# Design review: a nanobody against a Paraperlucidibaca DUF4404 family protein

The starting design was a nanobody whose CDR3 lay against a helical face of the target, a DUF4404 family protein from Paraperlucidibaca, possibly one domain of it. All structures and binding changes here are predictions, and none was measured.

Target sequence: MSIQEMNRKMAEWRASMDAHALEPQQRKVMEESMDAMALQFRSNQPPSAEAFESELHRLEMMWAADHPLLATIITETLRRLSAMGI

Starting nanobody, numbered sequentially along the chain: QVQLVESGGGSVQAGGSLRLSCAASGNIDIVAVMGWFRQGPGKEREGVASILTTDGTTYYTDSVKGRFTISQDNAKNTIYLQMNSLKPEDTAMYFCAGALLVFARLSNPSNYDYWGRGTQVTVSS

In silico complex, binder last:
Amino acid sequence: MSIQEMNRKMAEWRASMDAHALEPQQRKVMEESMDAMALQFRSNQPPSAEAFESELHRLEMMWAADHPLLATIITETLRRLSAMGI
Amino acid sequence: QVQLVESGGGSVQAGGSLRLSCAASGNIDIVAVMGWFRQGPGKEREGVASILTTDGTTYYTDSVKGRFTISQDNAKNTIYLQMNSLKPEDTAMYFCAGALLVFARLSNPSNYDYWGRGTQVTVSS
């Protein structure tokens, strides 16, 4: 995946997060996960589209019980990425 | 392979205004975030303002909100920092920075990939 394509996908995630009123703690948890994914990019080549989406699905599952709003943001992000034809 | 050149620094009395410019050249299409950082004498570099090149969304550190405005001129590949109501505490070397990833935030300078050489701003009381 190119850096431009990765930034377009990351922008959908950031936009979905910005569309919701998050408490400071919720925002911190989400931002830490975004930073962790960005670190993977800097340590390796950009992930494949499949690897990026698999990580989003993993976060959705991890947050489903204890962070339902964050899981909802991930579900919305995945839906928006699917609409882009990826 | 992005080069950033700041200009517009100088000396001004408290309450005055300055406008900084940052001209970007090279492969600027890969830059997702542009921003301004500053470093005062004996202090750590801190974020001031940033703008997402994708949609123009802006962010500011709390101490400059309402006084500073970041903007972009795509025709010149230039970003600006309008600094109004300047205080002696704003005295610092101001750096332009660019980031490849849209996740780069003002709170984490290590996420920025390209840096200018800086321009000095001095505010006297």

In CDR3, Leu101, Val102 and Phe103 covered a largely hydrophobic target patch that included Met10, Trp13, Met34, Ala38 and Phe41. On either side, the binder's Arg105 and Asp113 formed salt bridges with target Asp35 and Arg42, respectively. From CDR2, Tyr59 hydrogen-bonded to target Arg14.

## Round 1: I28T + V102I + N111K

Ile28, in CDR1, had no steady contact. Val102 packed on target Asn7, Met10 and Ala11, its backbone bonding to Asn7 and Arg14, while Asn111 in CDR3 made a backbone hydrogen bond to target Arg42.

Computed binding went down. No reliable pose emerged, leaving the cause unknown.

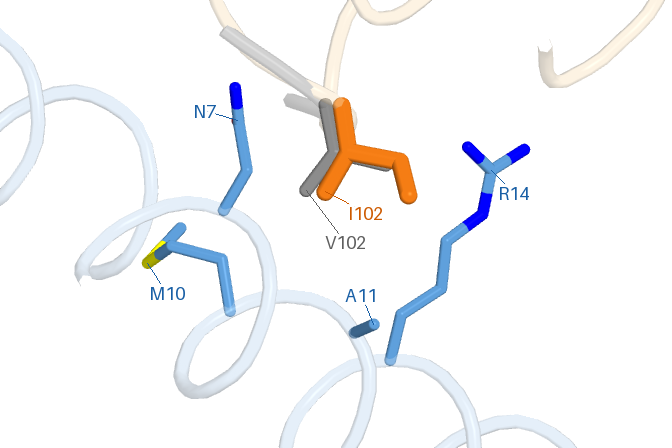
V102I near target Asn7, Met10, Ala11 and Arg14, with the old side chain gray, the new one orange and target residues blue. The close-ups each come from a single predicted structure, whose polar contacts are dashed; some don't hold up in repeat predictions, and the text doesn't count them.

## Round 2: V102I + F103E + R105S

Val102 sat against target Asn7 and Met10, and Phe103 against Met10, Trp13 and Met34. Arg105 paired with target Asp35 and packed on Glu31.

Computed binding fell sharply, and the complex could not be modelled with confidence. Putting a carboxylate on a hydrophobic patch while removing a salt bridge was plausibly costly.

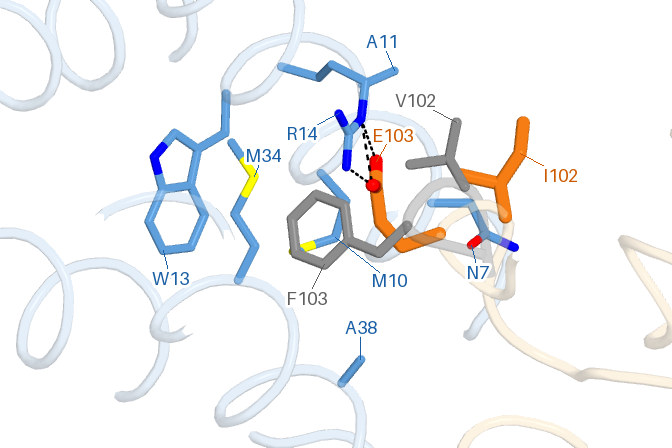
F103E + V102I near target Asn7, Met10, Trp13, Arg14 and Met34.

## Round 3: L52I + F103Y + R105S

Leu52, in CDR2, only grazed target Arg14. Phe103 lay on the hydrophobic patch, and Arg105 bridged to target Asp35.

A large drop in computed binding followed, with no dependable pose. The added hydroxyl, the lost positive charge or both may have contributed.

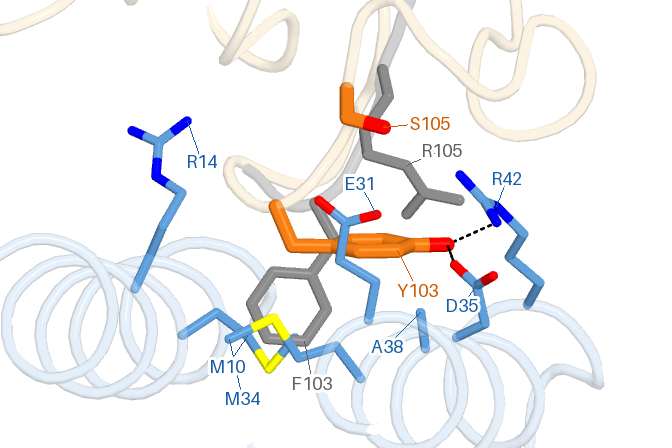
F103Y + R105S near target Met10, Glu31, Met34 and Asp35.

## Round 4: L101I + N111G + D113M

Leu101 packed on target Met10, Ala38 and Phe41. Asn111 held target Arg42 through a backbone bond, and Asp113 held it through a salt bridge.

Computed binding was essentially unchanged, and the starting nanobody remained the working design. Ile101 additionally reached target Met37 and Phe52, Gly111 made only faint contact, and Met113 packed on target Arg42, Ser43 and Asn44. CDR1 also engaged the target, so new contacts may have offset the lost polar ones.

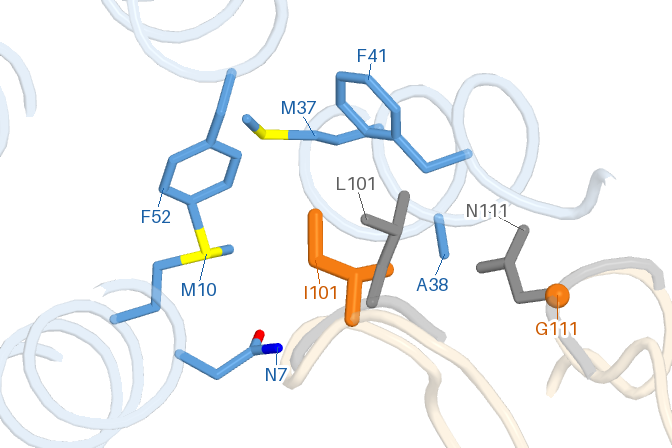
L101I + N111G near target Met10, Met37, Ala38, Phe41 and Phe52, with the old binder overlaid on the new pose.

## Round 5: L52I + V102I + S107L

Leu52 brushed target Arg14, Val102 rested on target Asn7, Met10 and Ala11, and Ser107 in CDR3 had no steady partner.

Computed binding rose greatly, and this became the working design. Ile52 and Ile102 both packed on target Arg14, while Leu107 stayed off the target. The loop also settled differently: Phe103 left the hydrophobic patch and made a backbone bond to Arg14, and Ala104 packed on target Glu31 and Met34. This rearrangement may explain the gain, but no single replacement can be credited, and both isoleucines had appeared in losing combinations.

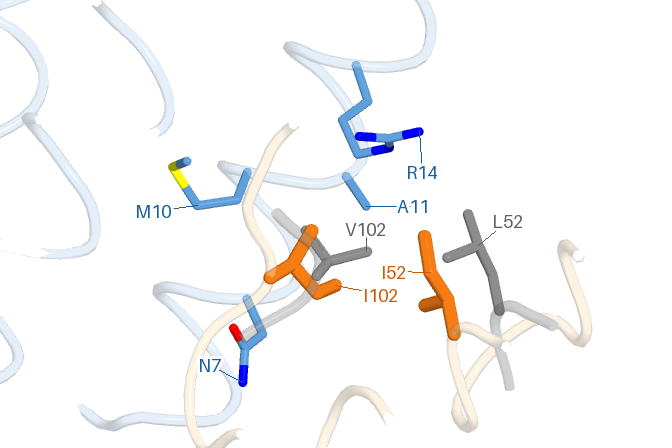
V102I + L52I near target Asn7, Met10, Ala11 and Arg14.

## Round 6: L101Q + R105E + D113F

Leu101 now packed on target Met6, Ala38, Phe41 and Arg42. Arg105 lay along target Glu31, Glu32 and Asp35, and Asp113 still paired with target Arg42.

Computed binding went down steeply, without a trustworthy pose. Likely liabilities were a polar amide in a hydrophobic site, a negative charge facing acids and the removal of both salt bridges.

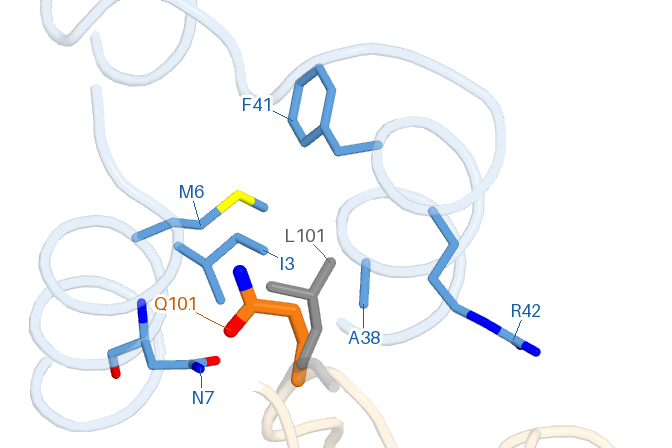
L101Q, overlaid on the earlier design's pose, near target Met6, Ala38, Phe41 and Arg42.

## Round 7: S110A

Ser110, in CDR3, made a backbone hydrogen bond to target Arg42.

The replacement lowered computed binding. Ala110 kept that bond, although Ile52 stopped packing on target Arg14. The serine hydroxyl may have helped shape the loop, but the contacts gave no direct explanation.

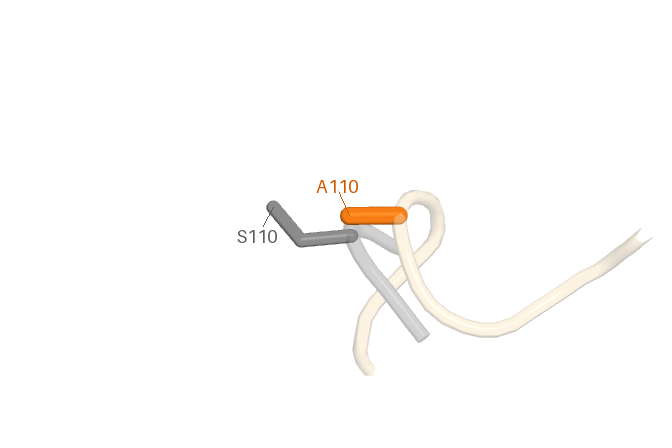
S110A, with no target residue close enough to be drawn.

## Round 8: Y59F + F103L + R105K

Tyr59 hydrogen-bonded to and packed on target Arg14, which also bonded to the Phe103 backbone. Arg105 formed its salt bridge with target Asp35.

Computed binding dropped heavily. Phe59 kept the packing but lost the hydrogen bond, and Leu103 kept its backbone bond while packing on target Asp35 and Leu39. Lys105 lost the salt bridge, suggesting that positive charge alone could not replace arginine's reach and broad hydrogen-bonding group.

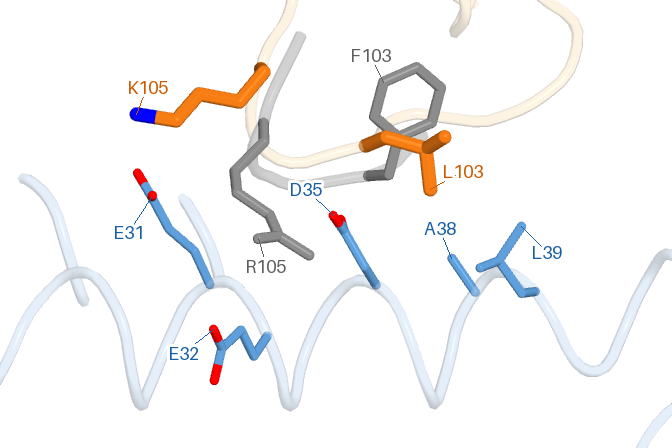
F103L + R105K near target Glu31, Glu32, Asp35, Ala38 and Leu39.

## Round 9: L106M

Leu106, in CDR3, packed on target Arg14.

Computed binding went up, and Met106 entered the working design. It touched Arg14 only lightly, so direct contact did not explain the gain.

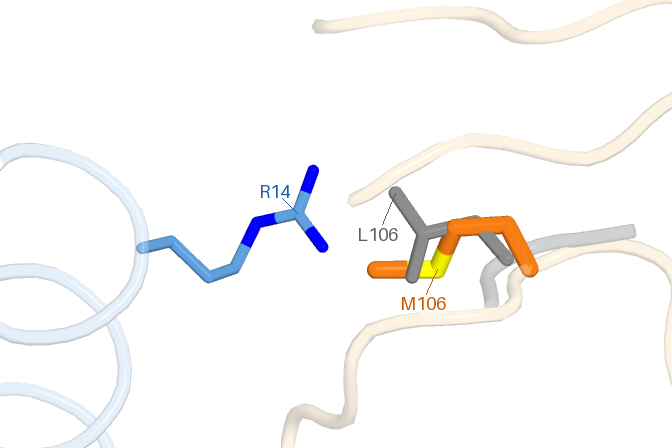
L106M beside target Arg14.

## Round 10: V31I + F103A + N111K

Val31, in CDR1, had no steady contact. Phe103 packed on target Asp35 and bonded through its backbone to Arg14, while Asn111 hydrogen-bonded to target Asp35 and Arg42.

The result was a large fall in computed binding and an uncertain pose. Shrinking the aromatic ring to a methyl group may have left the loop poorly supported.

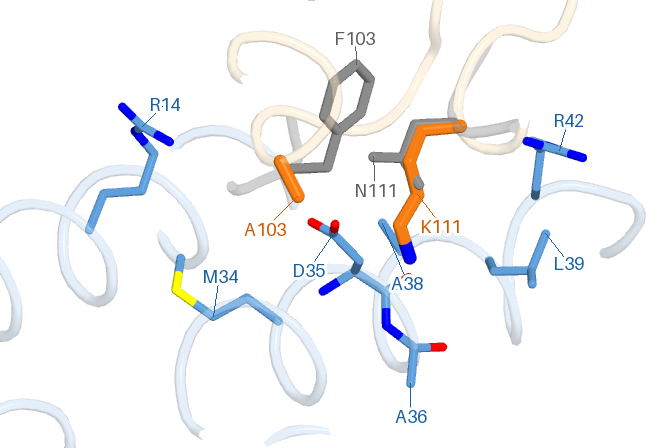
F103A + N111K, overlaid on the earlier design's pose, near target Arg14, Asp35, Leu39 and Arg42.

## Round 11: M106L + S110A + N111K

Met106 grazed target Arg14. Ser110 and Asn111 made backbone bonds to target Arg42, and Asn111 also bonded to Asp35.

Computed binding declined sharply. Leu106 packed on Arg14 and Lys111 kept the backbone bond, but Ala110 lost steady contact. Phe103 and Arg105 stopped packing on Asp35, and Arg105 lost a salt bridge to target Glu32. Ala110, unfavorable by itself earlier, was a plausible contributor.

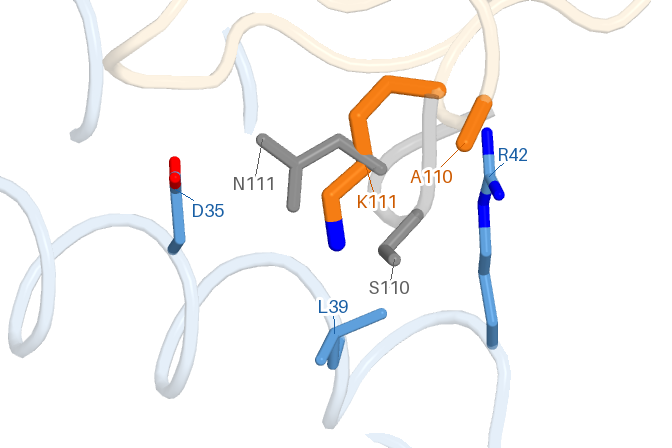
N111K + S110A near target Asp35, Leu39 and Arg42.

## Round 12: L101H + A104S + S110A

Leu101 packed on target Met6, Ala38 and Phe41. Ala104 nestled against target Glu31 and Met34, its backbone bonding to Arg14 and Asp35. The Ser110 backbone bonded to target Arg42.

Computed binding was much lower, and no convincing pose was found. Adding polarity at snug nonpolar contacts probably compounded the cost of Ala110.

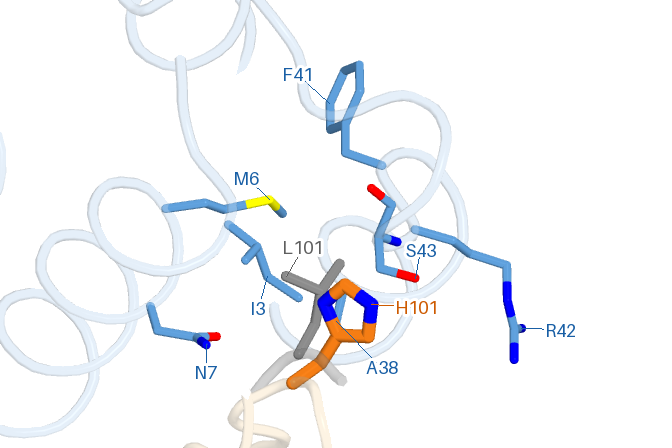
L101H near target Met6, Ala38, Phe41 and Arg42.

## Round 13: F103L + R105N + S110R

Phe103 packed on target Asp35, Arg105 bridged to target Glu32 and Asp35, and Ser110 bonded to target Arg42.

Computed binding went far down. Leu103 packed on Asp35 and target Leu39, but Asn105 had no steady contact and Arg110 scarcely reached Arg42. Leu101 also slipped off target Met6 and Ala38. A short, neutral side chain at 105 probably could not hold the acidic patch.

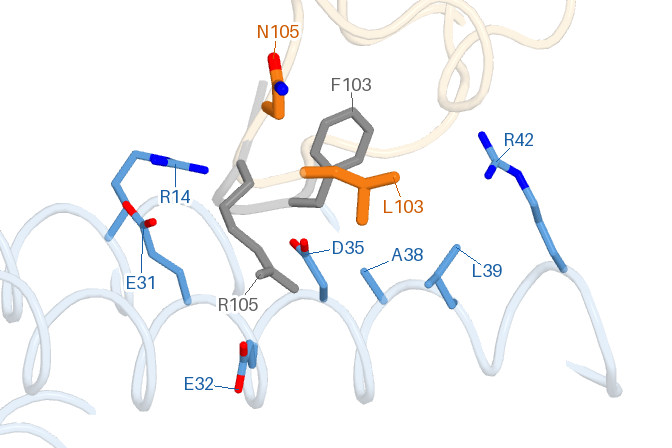
F103L + R105N near target Glu31, Glu32, Asp35 and Leu39.

## Round 14: Y59D + M106L + N111K

Tyr59 hydrogen-bonded to target Arg14, which Met106 touched lightly. Asn111 bonded to target Asp35 and Arg42.

Computed binding increased, making this the working design. Leu106 packed on Arg14, while Asp59 and Lys111 had only marginal contacts. Phe103 lost its backbone bond to Arg14 but spread onto target Ala38, Leu39 and Arg42, possibly outweighing the lost polar contacts. Round 11 shared M106L + N111K, so the opposite outcome pointed to gaining Asp59, keeping Ser110 or both.

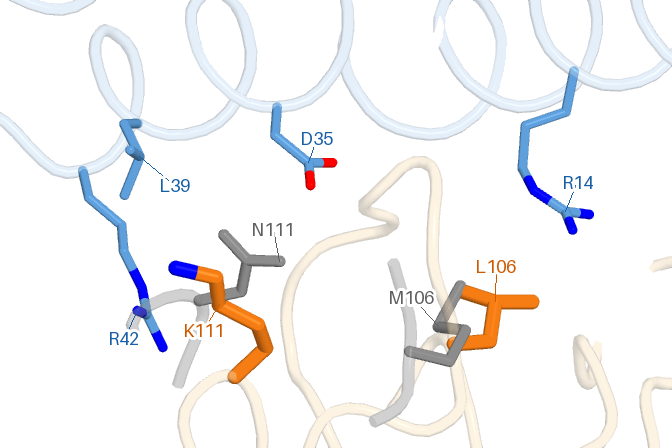
N111K + M106L near target Arg14, Asp35, Leu39 and Arg42.

## Round 15: T57G + F103P + D113P

Thr57, in CDR2, skimmed target Arg14. Phe103 covered target Asp35, Ala38, Leu39 and Arg42, and Asp113 paired with Arg42.

Computed binding fell a long way, with no credible pose. The prolines removed an aromatic surface and a charge, and may also have distorted CDR3.

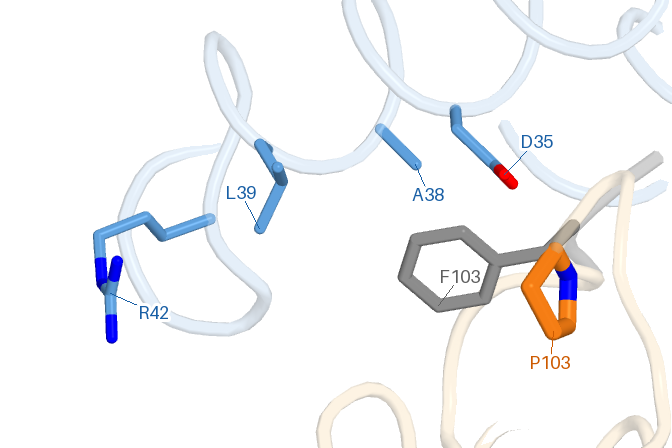
F103P near target Asp35, Ala38, Leu39 and Arg42.

## Round 16: T57I + A104I + S110N

Thr57 and Ser110 lightly touched target Arg14 and Arg42, respectively. Ala104 packed on target Glu31 and Met34, with backbone bonds to Arg14 and Asp35.

Computed binding went down markedly, and the pose was unresolved. A branched side chain may have been too bulky where Ala104 approached the helices.

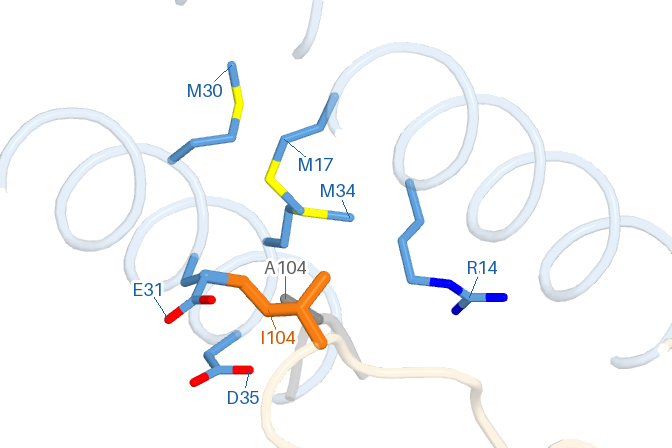
A104I near target Arg14, Glu31, Met34 and Asp35.

## What the predictions favor

The best design came from round 14 and carried L52I + Y59D + V102I + S107L + N111K. Its computed binding was far above that of the start, with a confidently modelled interface.

Final nanobody: QVQLVESGGGSVQAGGSLRLSCAASGNIDIVAVMGWFRQGPGKEREGVASIITTDGTTDYTDSVKGRFTISQDNAKNTIYLQMNSLKPEDTAMYFCAGALLIFARLLNPSKYDYWGRGTQVTVSS

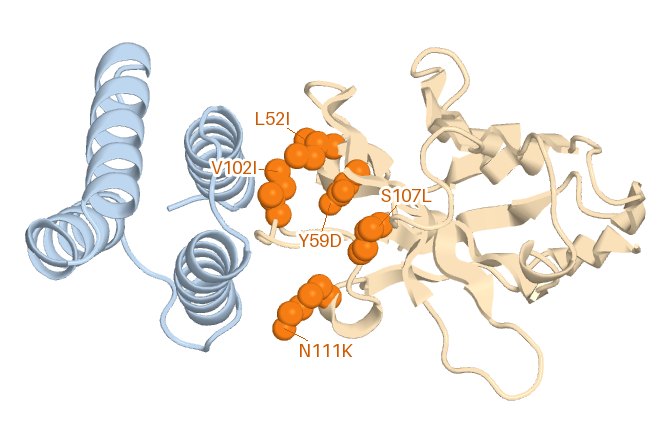
The whole final complex, with the target pale blue, the binder pale orange and side chains that differ from the start as orange spheres.

CDR3 carried the interface. The predictions favored aliphatic side chains at binder positions 101 and 102, the first against target Met6, Ala38 and Phe41 and the second against Asn7 and Met10. They favored phenylalanine at 103, over target Ala38 and Leu39, and a small alanine at 104, against Glu31 and Met34. Backbone bonds from binder residues 100, 102 and 104 secured this stretch to target Asn7, Arg14 and Asp35.

At the edges, the predictions favored Arg105 facing target Asp35, and serine over alanine at 110. Asp113 paired with target Arg42, although one combination lost it without a net penalty. Leucine and methionine both served at 106, depending on context.

The changes to avoid were polar residues at 101, bulk or polarity at 104, and replacement of Phe103 or Arg105. Each accompanied large falls in computed binding, though always alongside other replacements, so their individual costs remained inferences.